Interviewer: The target is thioredoxin from Alphaproteobacteria, with this sequence: MGAGFVRICTDANFERDVLGSSRPVLVAFGTSWCGPCRLLGPGLRALAATEKERLMVAKLDVDANPATAERYEVETFPVCILFSDGKEIERLDGYMPLRKIETLLAPHLAAA

The starting minibinder is: NLFTFEEVREIKEELARKYRETGELSEEFLKEILRRFGPFLLRGDADDPEDRRIAKYAWDQLEEVLDEVGIEDKEDYYEQLMDFLAEENPDFKR

Structure prediction before any mutation:
């Protein structure tokens, strides 16, 4: 189910693709004008590729998708939220390098 | 203002031309890139849709310059850029 690339999440597909996912989904909330959000791009792409069997990685533009951002009280960005079984189970506030993201997610990912 | 997008495009073209003519990717040239784009990138902090569009455009143009000059470790360069922007504007959030 993980596609090996960063998927686009929107208000329209969030219920189906994130909350309805059979695998954990890391959703990066941000904007294209936000510098720290741009910094996350390379790391998120690498994470999606390396963890494609255990994790789906998506991004959501908060300007274009205000309903979902509001629902999860995303007031600053970037914010990465890990969803599993339709529930938020981890929240990573602000930019952090890929290795730190991997460390914080590891307890939530089942061994293949 | 009406000519801000053109200013950003001209900065990108000048920096790209300078690299093509010299082939030099010095620390001073990298700092020049940061200094030239910084004011436009900082517009992303404004609560104004036009400023945010300018910031998005500036990020897009900066990435084109970095691709042309062959920056392989964009994460490291972007960390330096964020530090620079924070020093120039204390209200800027990293």
């Amino acid at each position: 189910m993980g596609a090996g690339f960063v998927r686009i999440c929107t208000d329209a597909n969030f219920e189906r693709d994130v909350l309805g996912s059979s695998r954990p989904v890391l959703v990066a909330f941000g904007t294209s004008w936000c510098g720290p959000c741009r910094l996350l791009g390379p790391g998120l792409r690498a994470l999606a590729a390396t963890e494609k069997e255990r994790l789906m990685v998506a991004k959501l533009d908060v300007d274009a998708n205000p309903a979902t951002a509001e629902r999860y009280e995303v007031e600053t960005f970037p914010v990465c939220i890990l969803f599993s079984d339709g529930k938020e189970i981890e929240r990573l506030d602000g930019y952090m390098p890929l290795r730190k993201i991997e460390t914080l997610l590891a307890p939530h990912l089942a061994a293949a | 203002n009406l000519f801000t997008f053109e200013e950003v495009r001209e900065i990108k073209e000048e920096l790209a031309r300078k690299y093509r003519e010299t082939g030099e990717l010095s620390e001073e040239f990298l700092k020049e890139i940061l200094r030239r784009f910084g004011p436009f990138l900082l517009r992303g902090d404004a609560d104004d849709p036009e400023d945010r569009r300018i910031a998005k455009y500036a990020w897009d143009q900066l990435e084109e310059v970095l691709d042309e000059v062959g920056i392989e470790d964009k994460e490291d360069y972007y960390e330096q850029l964020m530090d620079f922007l924070a020093e120039e504007n204390p209200d800027f959030k990293r």

Designer: Every structure and outcome here is a prediction, with no binding measurements behind it.

Interviewer: What happens with R to M at position 52, in the binder's third helix?

Designer: The starting design has no reliable pose, so R52 has no contacts to report. The mutant is inferior by the score. It also lacks a dependable placement, which leaves the cause open.

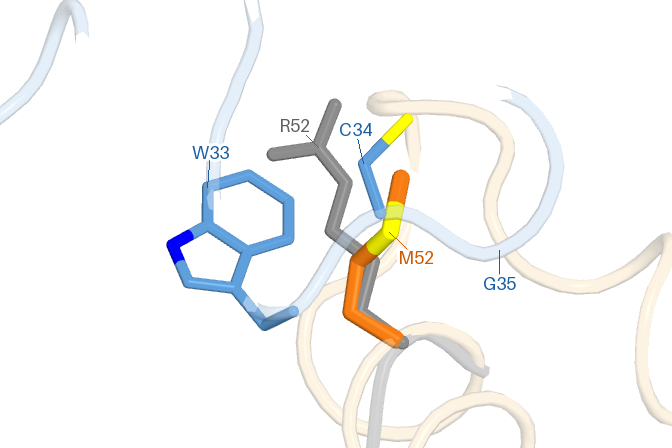
R to M at position 52 near target W33, C34 and G35, with the old side chain gray, the new one orange and target residues blue. In every panel, a dashed line is a polar contact in that particular model; a bond that most other predictions lack is treated as absent in the text.

Interviewer: And Y to F at position 78, in the fourth helix?

Designer: Y78 likewise has no trustworthy contacts. Removing its hydroxyl is expected to give a weaker binder than the start. The pose remains uncertain, so I cannot say what the hydroxyl contributes.

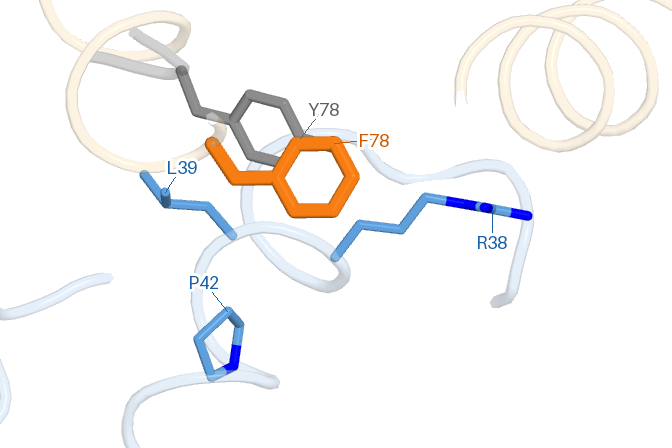
Y to F at position 78, with target R38, L39 and P42.

Interviewer: What about M to Y at position 82, on the same helix?

Designer: M82 has no assignable partner either. This mutant is far superior by the score and becomes the incumbent, the design to beat. A credible pose appears, with Y82 against target L39 and Y95. The broad ring probably covers that hydrophobic patch better than a flexible methionine.

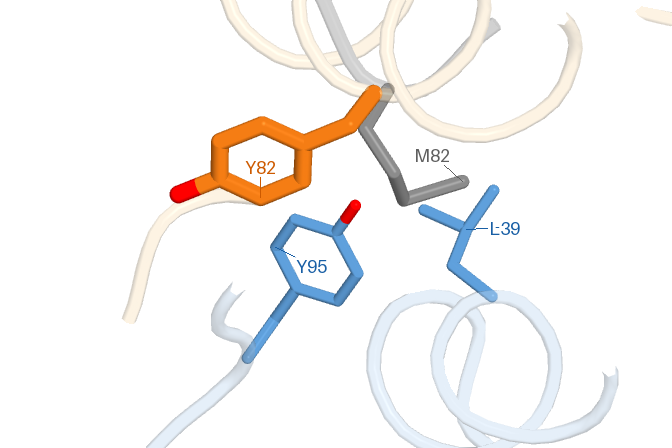
M to Y at position 82, with target L39 and Y95.

Interviewer: Keeping Y82, what does K to I at position 74 do?

Designer: K74, in the fourth helix, rests on target P42. With isoleucine, the design is expected to be a much weaker binder. I74 still touches P42, so the contacts don't explain the drop. Lysine may suit a partly exposed site by offering both a nonpolar stem and a charged tip.

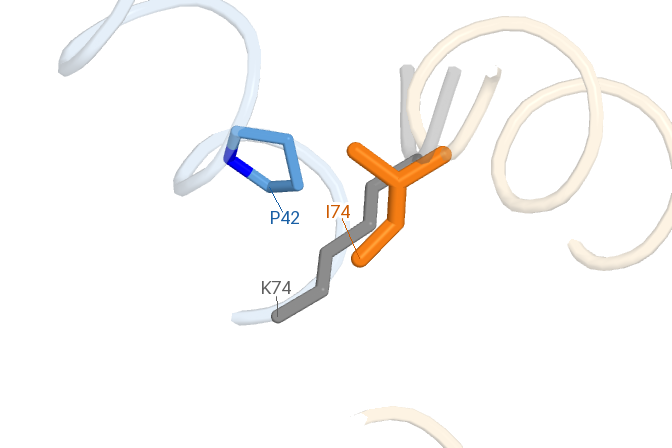
K to I at position 74, with target P42.

Interviewer: How does I to V at position 71 fare?

Designer: I71 sits in a loop and makes no consistent contact with the target. The mutant is superior by the score, so V71 joins Y82 in the incumbent. Valine makes no lasting contact either, so the benefit is presumably indirect, perhaps through how the loop settles.

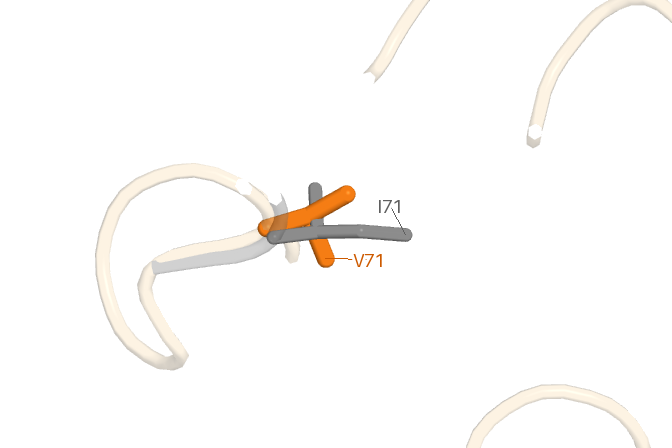
I to V at position 71, with no target residue near enough to draw.

Interviewer: Take W to Y at position 59.

Designer: From the third helix, W59 lies against target G35, R38 and L39. A much weaker binder is expected, and the mutant has no reliable pose. Tyrosine's smaller ring probably cannot span those residues as tryptophan does, particularly where glycine leaves the backbone exposed.

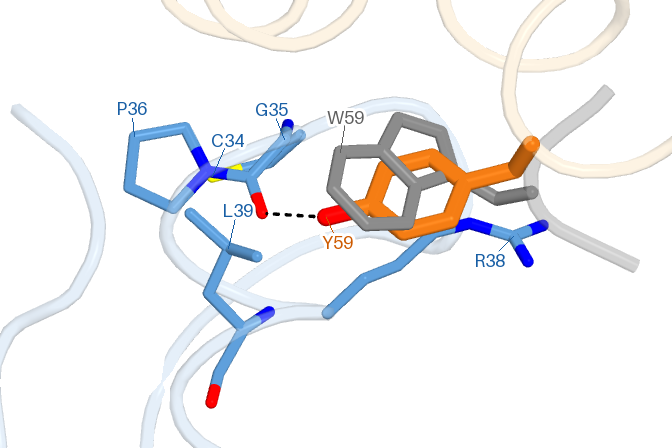
W to Y at position 59, with target G35, R38 and L39.

Interviewer: What of L to F at position 41?

Designer: L41 belongs to the second helix and has no regular partner on the target. By the score, this mutant is far inferior. F41 gains no steady contact, so the interface offers no explanation, though the larger ring might disturb the binder's own packing.

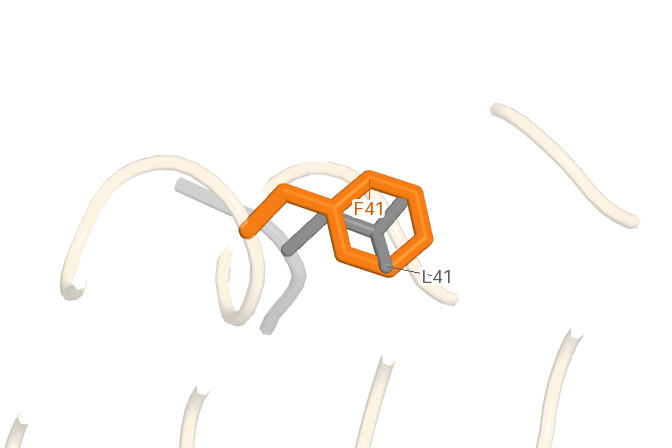
L to F at position 41, with no target residue within drawing range.

Interviewer: And E to V at position 75, in the fourth helix?

Designer: E75 touches target P42 and L98 and hydrogen-bonds to the L98 backbone. The mutant is expected to be a much stronger binder, and V75 enters the incumbent. Valine keeps both packing contacts without the hydrogen bond. Binder E79 also loses a salt bridge to target R99, and binder F92 leaves target G35. Placing a compact hydrophobic group between proline and leucine, instead of a charge, apparently outweighs those losses.

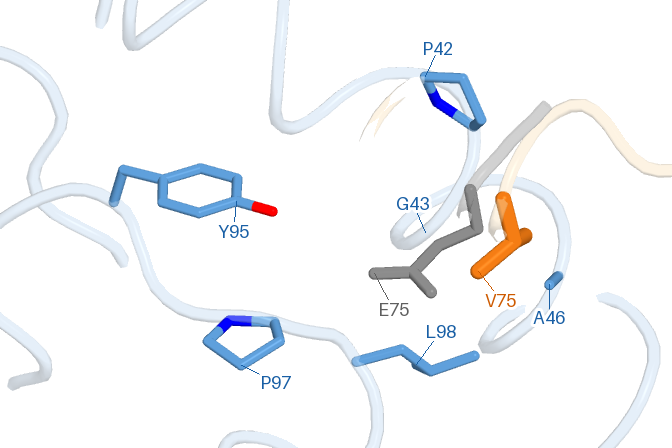
E to V at position 75, with target P42, G43, A46 and L98.

Interviewer: Further along that helix, what about L to E at position 85?

Designer: L85 only grazes target L39. The substitution leaves the design far inferior by the score. E85 holds no steady contact. A charge may be unwelcome beside this hydrophobic patch, or leucine may help support the binder's fold.

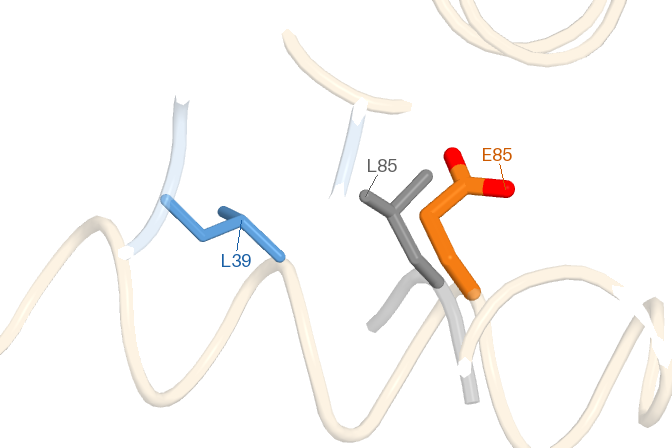
L to E at position 85, with target L39.

Interviewer: What follows from E to Y at position 63?

Designer: E63, in the third helix, forms a salt bridge with target R38. This mutant is expected to be a far weaker binder. Y63 hydrogen-bonds to the R38 backbone instead, binder E79 gains a hydrogen bond to the target's L98 backbone, and binder F92 returns to target G35. These additions seemingly cannot replace the charge pairing.

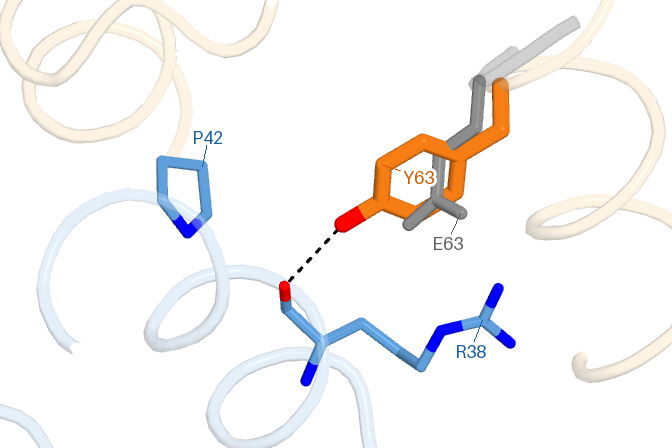
E to Y at position 63, with target R38 and P42.

Interviewer: How about A to Y at position 55?

Designer: A55, also in the third helix, just brushes target W33. The score puts the mutant far below the incumbent. Yet Y55 and binder A46 both pack against W33, while binder R43 and E79 gain hydrogen bonds to the backbones of target G35 and L98, respectively. The contacts alone don't explain the loss; the bulky ring may force a less favorable fit.

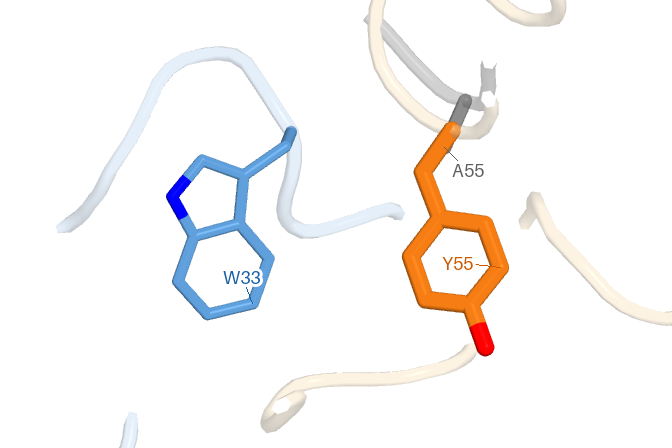
A to Y at position 55, with target W33.

Interviewer: Consider E to L at position 79.

Designer: E79 lies against target P97 from the fourth helix. The expectation is a much weaker binder, and no convincing pose survives. Leucine might seem a natural partner for proline, but this site may need a polar tip that can face water or nearby polar groups.

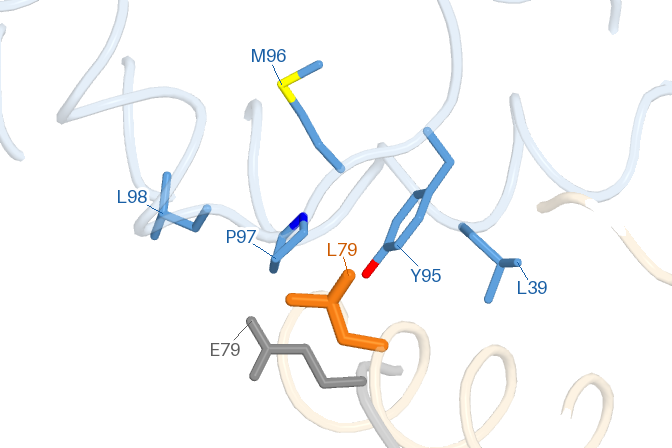
E to L at position 79, with target Y95, P97 and L98.

Interviewer: Back in the third helix, what does R to W at position 52 give?

Designer: In the incumbent, R52 packs against target W33. The mutant is far inferior by the score, and its placement becomes uncertain. Arginine can lay its flat, charged end against an aromatic ring while staying hydrated, a combination that tryptophan may fail to replace.

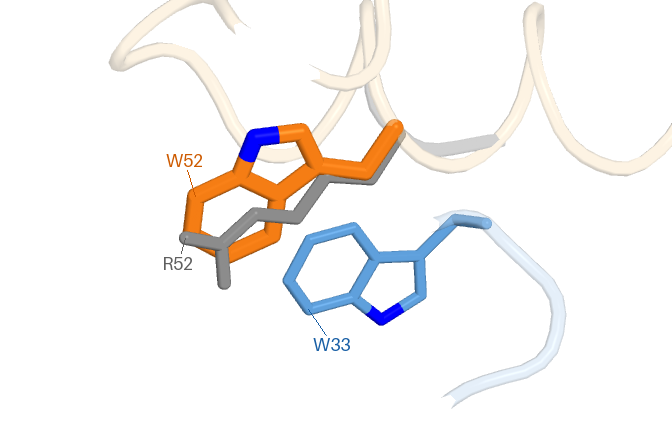
R to W at position 52, with target W33.

Interviewer: And R to F at position 52?

Designer: This replaces the same arginine on target W33, and it too is expected to be a much weaker binder. Again no pose can be trusted, so a smaller aromatic ring is no remedy.

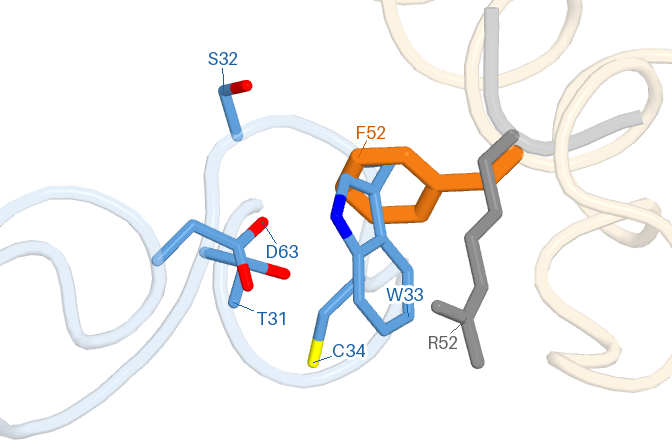
R to F at position 52, with target S32, W33 and C34.

Interviewer: What about R to I at position 52?

Designer: The contact at stake is again R52 against target W33, and the mutant is far inferior by the score. It does retain a pose: I52 and binder A46 touch W33, binder E79 hydrogen-bonds to the target's L98 backbone, and binder F92 meets target G35. Methionine, tryptophan, phenylalanine and isoleucine all fall short, suggesting that arginine's charge or reach matters beyond simple packing.

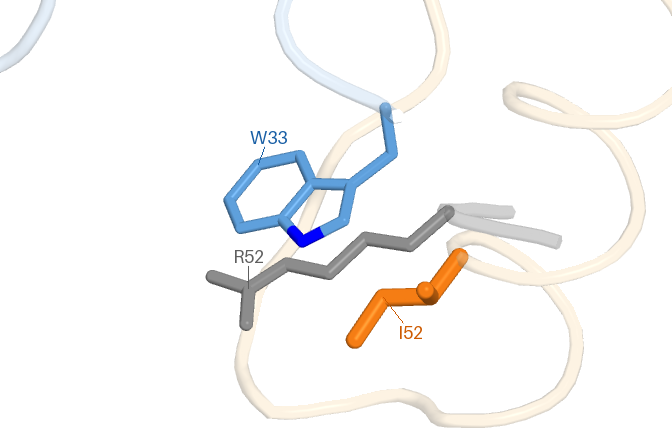
R to I at position 52, with target W33.

Interviewer: How does D to Y at position 60 turn out?

Designer: D60, in the third helix, makes a salt bridge with target R38. A far weaker binder is expected, with no dependable pose. As at position 63, removing an acidic partner of R38 is the likely cost, though the ring's bulk could contribute.

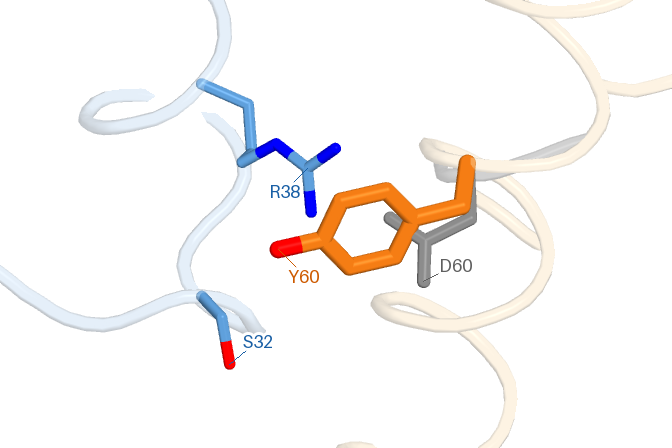
D to Y at position 60, with target S32 and R38.

Interviewer: Which design is best overall?

Designer: The one combining M to Y at position 82, I to V at position 71 and E to V at position 75. It has a confidently predicted interface and is expected to be a much stronger binder than the start. Its sequence is: NLFTFEEVREIKEELARKYRETGELSEEFLKEILRRFGPFLLRGDADDPEDRRIAKYAWDQLEEVLDEVGVEDKVDYYEQLYDFLAEENPDFKR

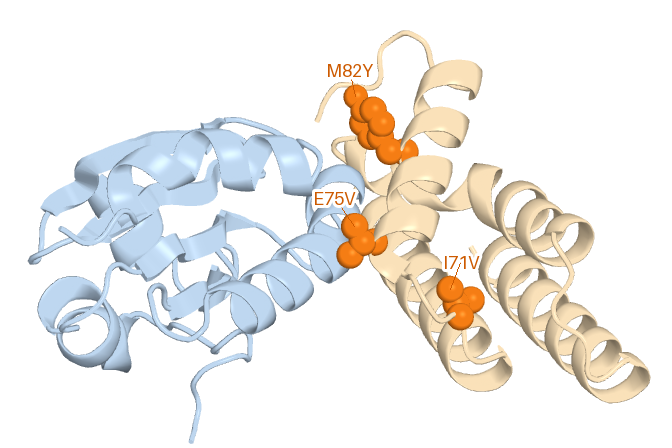
The final complex, with the target pale blue, the binder pale orange and side chains that differ from the start as orange spheres.

Interviewer: What does this target want from a binder?

Designer: The predictions favor two helices covering a largely hydrophobic surface, with charges placed around it. On the binder's third helix, they favor a large aromatic, W59, across target G35, R38 and L39, and acidic D60 and E63 paired with target R38. The long, basic R52 lies on target W33, and binder K56 meets target S32 and W33.

On the fourth helix, they favor compact, nonpolar V75 against target P42 and L98, and aromatic Y82 against target L39 and Y95. Binder Y78, L81 and the loop residue F92 add cover around target L39, while charged K74 and E79 rest on target P42 and P97, respectively. Away from the interface, valine is preferred to isoleucine at binder position 71.

The predictions argue against trading the binder's charged residues at 52, 60, 63, 74 and 79 for hydrophobic or aromatic ones, shrinking W59, dropping the Y78 hydroxyl, adding bulk at 41 or 55, or putting an acid at 75 or 85. Extra contacts alone do not make a better predicted binder.